The starting design is a 124-residue nanobody modelled against a bacterial DUF3253 domain-containing protein, which it holds mainly through CDR1 and CDR3. Every structure and binding outcome described here is computed, and none has been measured.

Target sequence: MRLMKQDNDEIEKEEDPVILYIMNAVERGASVHPRDIAIEIADDRAKENSPKDAWRKYLIAVKQQAKNLARQGRISILRRGVPIDPNKMKGLVKLSLPVEGAPTGRRENDDEEA

Starting design: EVQLVESGGGLVQPGGSLRLSCAASRFTFRVYEMYWVRQAPGKGLEWVSEISGSSGTTKYPDSVKGRFTISRDNAKNTLYLQMNSLRPEDTAVYYCAAEVVVRRGGRLRLLLYRGQGTLVTVSS

This is the structural model for those sequences.
Amino acid sequence: MRLMKQDNDEIEKEEDPVILYIMNAVERGASVHPRDIAIEIADDRAKENSPKDAWRKYLIAVKQQAKNLARQGRISILRRGVPIDPNKMKGLVKLSLPVEGAPTGRRENDDEEA
Amino acid sequence: EVQLVESGGGLVQPGGSLRLSCAASRFTFRVYEMYWVRQAPGKGLEWVSEISGSSGTTKYPDSVKGRFTISRDNAKNTLYLQMNSLRPEDTAVYYCAAEVVVRRGGRLRLLLYRGQGTLVTVSS
């Protein structure tokens, strides 16, 4: 862990902004669509000349970071309310705070076969 | 605002043990990586331990590895540091810390929070 020294101000750590938006979104509610997170990112970054569909470019990043976060156990990916393997993420899903026992896709293949 | 409150410090003889606690509130504790850092008299901050949010993965520097154990109870929003085989050089103020996502000035930022600290003195 690297600490940035500040006199009496907040110490900020660098992180992919997409991760911040995902974490903030899942903390607010039971579950959230990746598209809504992408729209939130685009709205916060919107300028006078921003394209109306700017959120689309963030959607890919949101889905990629959601997989990473779910593999770390920091969120869960849900399909129809049921946690799914982040490596098998496809179709319409929602993101949530971690559900106990949800698959993470990490070393899930332990000793299935010898 | 994120709140972290340490407790459990005190005076202990070399070779002794202490268990520090950190009560966390006003953020979703179980999803955030947590840290212990310390500051010895007249010195800068030193990283002591870290533990992941849900996987329980822990890390330690060589100076405390094997003697200190970080743990967490996500149901109680509490972080712990078990310190064994204490040495005089472990004397420091110990702080619980987290990097938490917050909204500041219309944007999301990742900010470092620390508690007030708890003093550990290891002396004969």
């Amino acid at each position: 862990m690297r600490l940035m020294k500040q006199d009496n101000d907040e110490i900020e750590k660098e992180e992919d902004p997409v991760i911040l938006y995902i974490m903030n979104a899942v903390e607010r509610g039971a579950s959230v669509h990746p598209r809504d997170i992408a729209i939130e990112i685009a709205d916060d970054r919107a300028k006078e000349n921003s394209p109306k569909d700017a959120w689309r470019k963030y959607l890919i990043a949101v889905k990629q970071q959601a997989k990473n976060l779910a593999r770390q156990g920091r969120i869960s990916i849900l399909r129809r309310g049921v946690p799914i393997d982040p490596n098998k993420m496809k179709g319409l899903v929602k993101l949530s705070l971690p559900v106990e026992g949800a698959p993470t896709g990490r070393r899930e293949n332990d000793d299935e076969e010898a | 605002e994120v709140q972290l409150v340490e407790s459990g410090g005190g005076l202990v003889q070399p070779g002794g043990s202490l268990r520090l606690s950190c009560a966390a509130s006003r953020f979703t504790f179980r999803v955030y990586e947590m840290y212990w850092v310390r500051q010895a008299p007249g010195k800068g901050l030193e990283w002591v331990s870290e533990i992941s949010g849900s996987s329980g993965t822990t890390k330690y520097p060589d100076s405390v590895k094997g003697r200190f154990t970080i743990s967490r109870d996500n149901a109680k929003n509490t972080l712990y540091l078990q310190m064994n085989s204490l040495r005089p050089e472990d004397t420091a103020v110990y702080y619980c810390a987290a990097e938490v996502v917050v909204r500041r000035g219309g944007r999301l930022r990742l900010l470092l929070y620390r508690g007030q600290g708890t003093l550990v003195t290891v002396s004969s």

Residues are numbered sequentially along each chain, without an antibody numbering scheme. CDR3 runs beside a target strand, where binder L110 and L112 form backbone hydrogen bonds with target K13 and I11. Binder L108 rests on a target helix at L20, Y21 and N24. Three binder arginines form salt bridges: R103 with target E40 and D44, R104 with target E10, and R109 with target E10 and E12. In CDR1, T28, R30, V31 and Y32 cover a patch formed by the target's M23, E27, L97 and P98, while CDR2 reaches the target loop at G73.

Each mutant carries one mutation in the binder and is compared with the template, meaning the best design up to that point.

## Mutant 1: S54→G

Against the starting design, S54→G gives stronger predicted binding. This CDR2 serine hydrogen-bonds to the backbone of target G73, whereas glycine only grazes target Q72 and G73. The binder shifts, however, and gains two hydrogen bonds through its own backbone, from V31 to target R74 and from S55 to target Q72. Removing the side chain probably lets the loop settle more favorably. This mutant becomes the template.

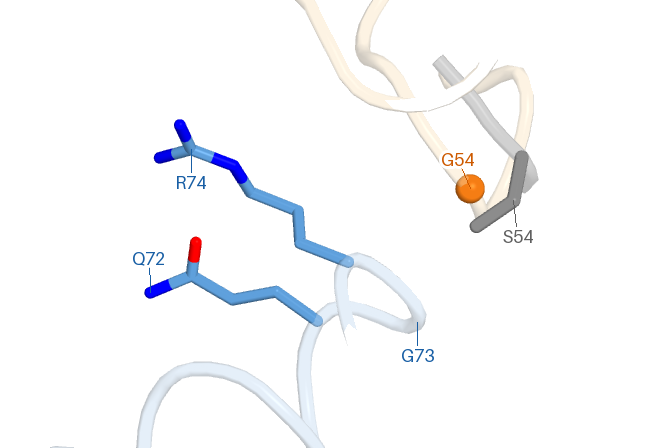
S54→G beside target Q72, G73 and R74, with the old side chain in gray, the new residue in orange and the target's residues in blue. These views use one predicted model apiece and draw its polar contacts as dashes; some don't hold up in repeat predictions, and the text doesn't count them.

## Mutant 2: L108→T

For L108→T, the computed verdict is a large loss. The CDR3 leucine lies against target L20, Y21 and N24, and with threonine the binder cannot be placed reliably. A shorter, more polar side chain plausibly covers this largely nonpolar helix face poorly.

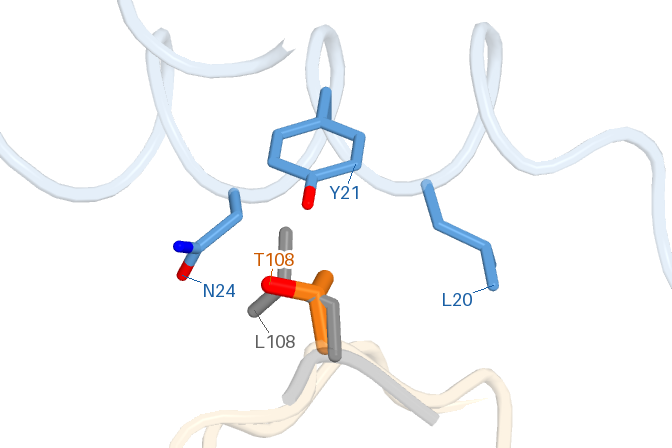
L108→T with target L20, Y21 and N24.

## Mutant 3: L110→Y

If L110→Y is made, the nanobody is expected to bind far worse. The leucine pairs its backbone with target K13 and nestles against target K13 and E15. The mutant has no dependable pose, so it is only an inference that the bulky ring disturbs the pairing of CDR3 with the strand.

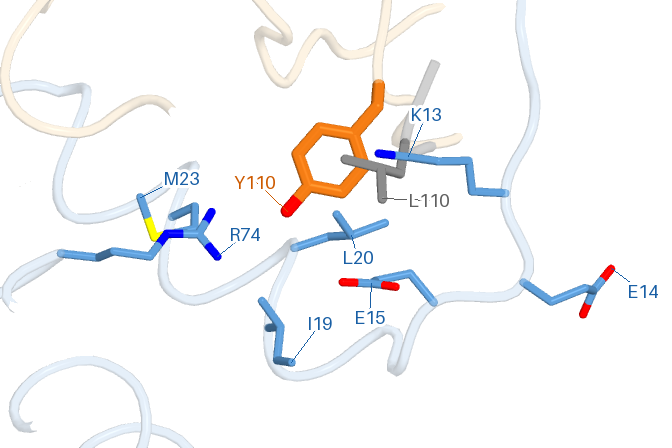
L110→Y among target residues including K13, E15 and L20.

## Mutant 4: L108→M

The takeaway for L108→M is that predicted binding holds about steady. Methionine meets the same target residues as leucine, L20, Y21 and N24, and a shift in pose brings binder L110 against target L20. A flexible hydrophobic chain seems an adequate substitute, but it offers no clear advantage, and the template keeps leucine.

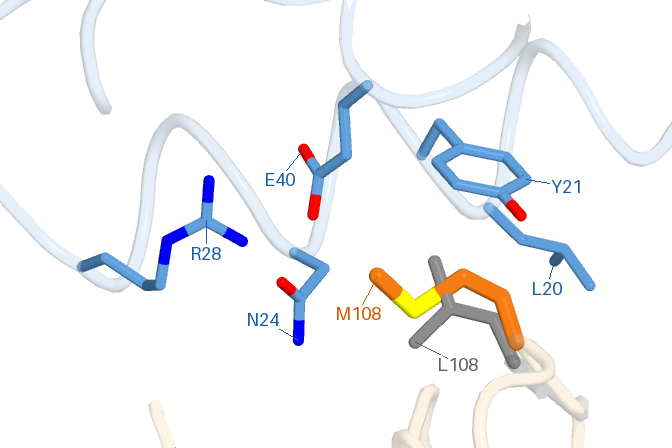
L108→M with target L20, Y21, N24, R28 and E40.

## Mutant 5: G54→H

Relative to the template, G54→H is predicted to bind more weakly. Histidine reaches target P98, where glycine only brushes target Q72 and G73. The binder moves and adds some packing elsewhere, but loses both hydrogen bonds that came with glycine, along with the salt bridge from binder R109 to target E10. The fit of the backbone appears to be worth more here than an added side-chain contact.

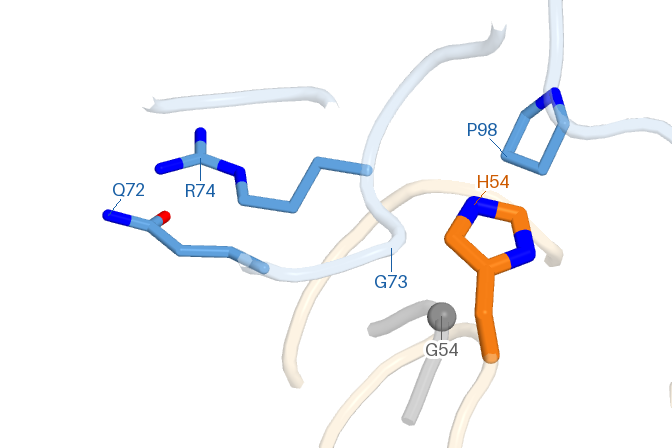
G54→H near target Q72, G73, R74 and P98.

## Mutant 6: R104→E

The modelled verdict on R104→E is a heavy loss. The CDR3 arginine forms a salt bridge with target E10, and glutamate puts a negative charge near that same carboxylate. Exchanging attraction for repulsion is a likely cause, although this mutant alone cannot separate the two effects.

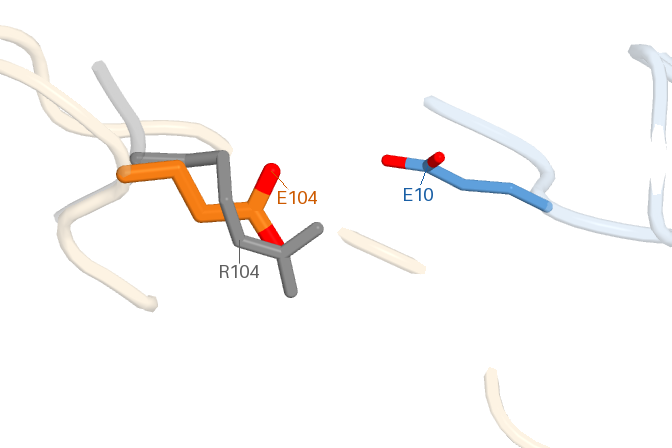
R104→E beside target E10.

## Mutant 7: R30→I

With R30→I, the nanobody is predicted to bind much worse. The CDR1 arginine hydrogen-bonds to the backbone of target P98, which an isoleucine side chain cannot do. That bond may help anchor the loop, but the mutant's placement is too uncertain to confirm this.

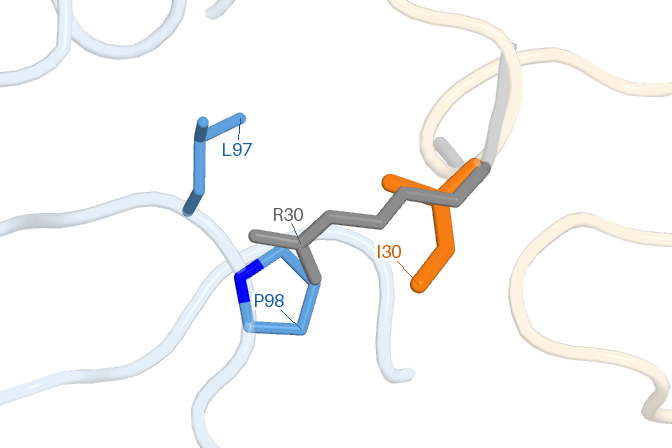
R30→I, overlaid on the template's pose, with target L97 and P98.

## Mutant 8: R107→H

The upshot of R107→H is that computed binding changes little. Neither residue keeps a consistent contact with the target from this CDR3 position. The salt bridge between binder R109 and target E10 disappears at no evident cost, which suggests that it is dispensable. The template retains R107.

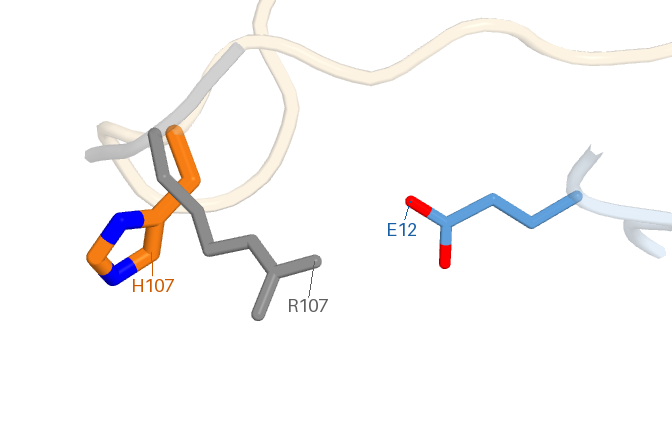
R107→H shown with target E12.

## Mutant 9: R104→V

Compared with the template, R104→V is far weaker in predicted binding. Valine gives up the salt bridge to target E10 and finds no lasting contact of its own. The pose shifts, and binder L111 also leaves target E10. Since a neutral residue fares badly too, as glutamate does, the arginine's interaction itself appears to matter.

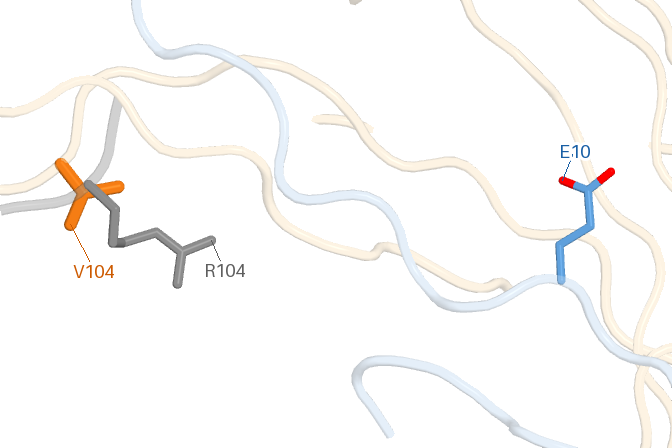
R104→V beside target E10.

## Mutant 10: L110→E

For L110→E, the predicted verdict is a severe loss. No trustworthy pose replaces the one in which leucine lies along target K13 and E15. Glutamate removes hydrophobic surface and may be repelled by target E15. Taken with the tyrosine mutant, this suggests a site suited to a nonpolar side chain of moderate size.

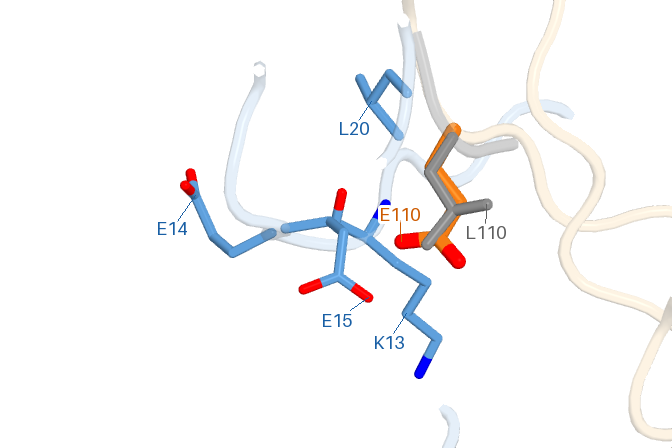
L110→E, overlaid on the template's pose, with target K13, E14, E15 and L20.

## Mutant 11: Y32→R

If Y32→R is made, the nanobody is expected to bind better. The CDR1 tyrosine touches and hydrogen-bonds to target E27, whereas arginine forms a salt bridge with it. As the pose adjusts, binder V31 meets target L97, binder V101 meets target N24, and binder Y35 hydrogen-bonds to target K13.

Two interactions are lost: the hydrogen bond from binder T28 to target E27 and the salt bridge from binder R109 to target E10. The new charge pair and accompanying contacts apparently outweigh them, and the template now carries R32 as well as G54.

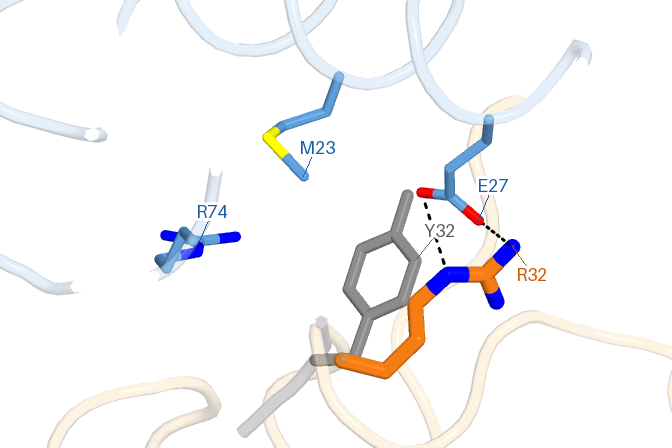
Y32→R with target M23, E27 and R74.

## Mutant 12: E33→F

The takeaway for E33→F is that predicted binding improves. Glutamate has no stable partner at this CDR1 position, while phenylalanine lies against target R74. Aromatic rings often pack well on arginine, which may explain the gain. Binder R107 also comes into contact with target R45. F33 joins G54 and R32 in the template.

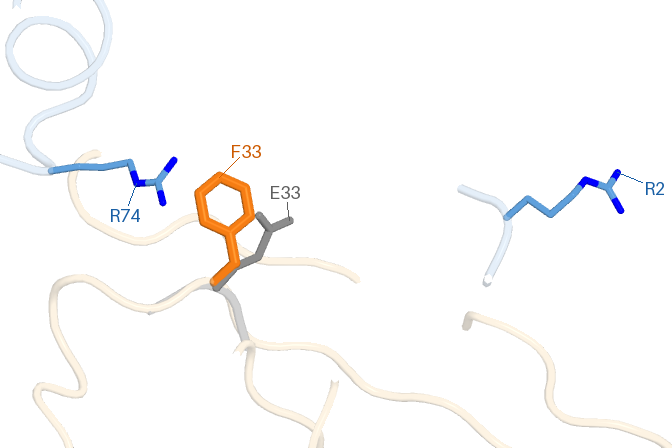
E33→F with target R2 and R74.

## Mutant 13: V31→N

Against this template, V31→N gives much weaker modelled binding. Valine sits among target M23, E27, L97 and P98, of which asparagine keeps only P98. The binder shifts, and its neighboring T28 and R30 lose their packing and hydrogen bond, respectively. New contacts from binder E99 and V101 do not compensate. A polar amide seems ill suited to this mostly hydrophobic patch.

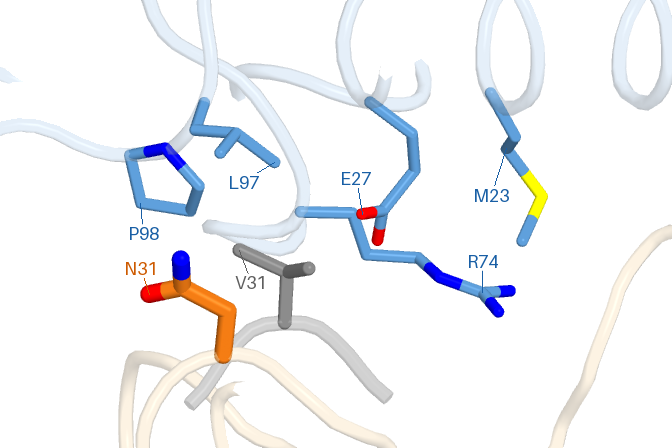
V31→N among target M23, E27, R74, L97 and P98.

## Mutant 14: R107→Y

The computed verdict on R107→Y is a large loss. In the current template, arginine leans on target R45 despite their like charges, whereas tyrosine only skims target Y21. In CDR1, T28 and V31 lose contact with target E27, and V31 also leaves target M23. Histidine is tolerated in an earlier template, so the cost may reflect the larger ring or the changed setting. The local contacts do not settle which.

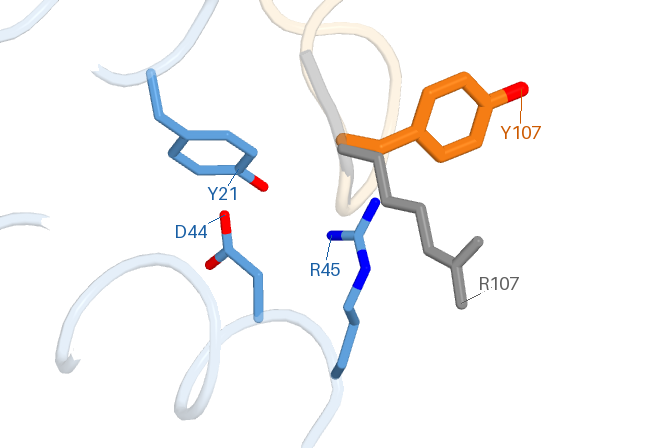
R107→Y near target Y21, D44 and R45.

## Mutant 15: T28→E

With T28→E, the nanobody is predicted to bind far worse. Both side chains rest against target E27 and L97, so local packing does not explain the result. Placing a carboxylate beside target E27 may be unfavorable. Farther away, binder V101 and R107 lose touch with target N24 and R45, respectively.

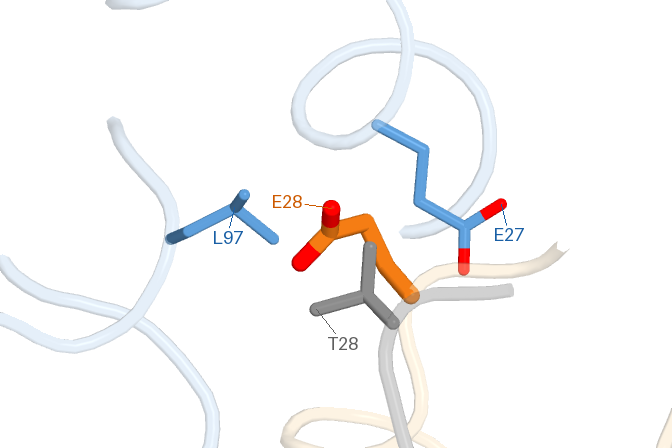
T28→E with target E27 and L97.

## Mutant 16: L108→I

The upshot of L108→I is that modelled binding deteriorates sharply. Isoleucine still touches target L20, Y21 and N24, but lacks the backbone hydrogen bond that leucine makes to target Y21 in this template. The pose moves, and CDR1 loses packing against target M23 and E27. Isoleucine and threonine both branch at the β-carbon, unlike leucine and methionine, so branching close to the backbone may be the shared problem.

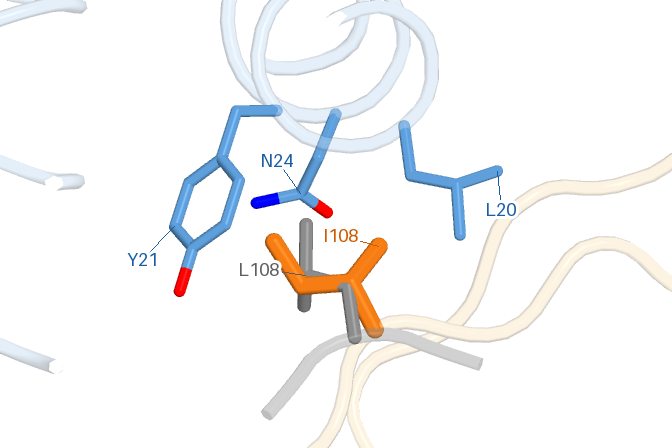
L108→I with target L20, Y21 and N24.

## Mutant 17: V31→L

Relative to the template, V31→L is predicted to bind far more weakly. Leucine keeps target L97 and P98 but loses target M23 and E27. As with asparagine, binder T28 loses its packing and binder R30 its hydrogen bond. New contacts, including those from binder R114 to target D9, do not offset this. Hydrophobicity alone seems insufficient, and valine's compact shape probably matters.

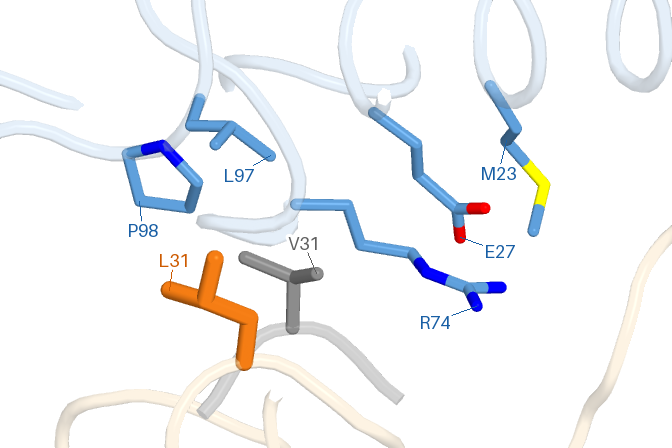
V31→L among target M23, E27, R74, L97 and P98.

## The resulting design and the target's preferences

The best design combines S54→G, Y32→R and E33→F. It is predicted to bind far better than the starting design, and its interface is modelled with confidence.

Final design: EVQLVESGGGLVQPGGSLRLSCAASRFTFRVRFMYWVRQAPGKGLEWVSEISGGSGTTKYPDSVKGRFTISRDNAKNTLYLQMNSLRPEDTAVYYCAAEVVVRRGGRLRLLLYRGQGTLVTVSS

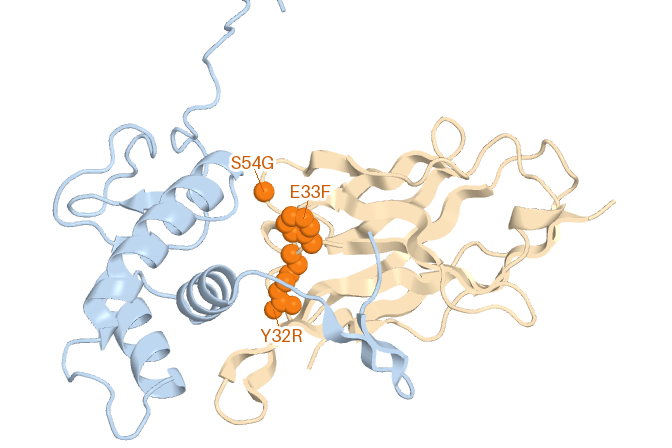
The whole final complex, with the target in pale blue, the binder in pale orange and the side chains that differ from the start as orange spheres.

The predictions favor a CDR3 that pairs with the target strand through binder L110 and L112 and covers the nearby helix with L108. Leucine is preferred to tyrosine or glutamate at 110, while 108 accepts methionine but neither β-branched residue tried. The target's acidic groups are well met by arginine, especially binder R104 opposite target E10 and binder R32 opposite target E27. Binder R103 and R109 also form salt bridges, although they, like L112, are not tested by mutation.

In the binder's other loops, the predictions favor threonine at 28, a hydrogen-bonding arginine at 30, a compact valine at 31, an aromatic ring at 33 against target R74, and glycine at 54, which appears to let the neighboring backbone bond to the target. They argue against acidic residues at 28, 104 and 110, all close to target glutamates, and against histidine at 54 or tyrosine at 107. At 31 and 108, even a conservative hydrophobic exchange can carry a large predicted cost, so side-chain shape needs to be matched as carefully as chemistry.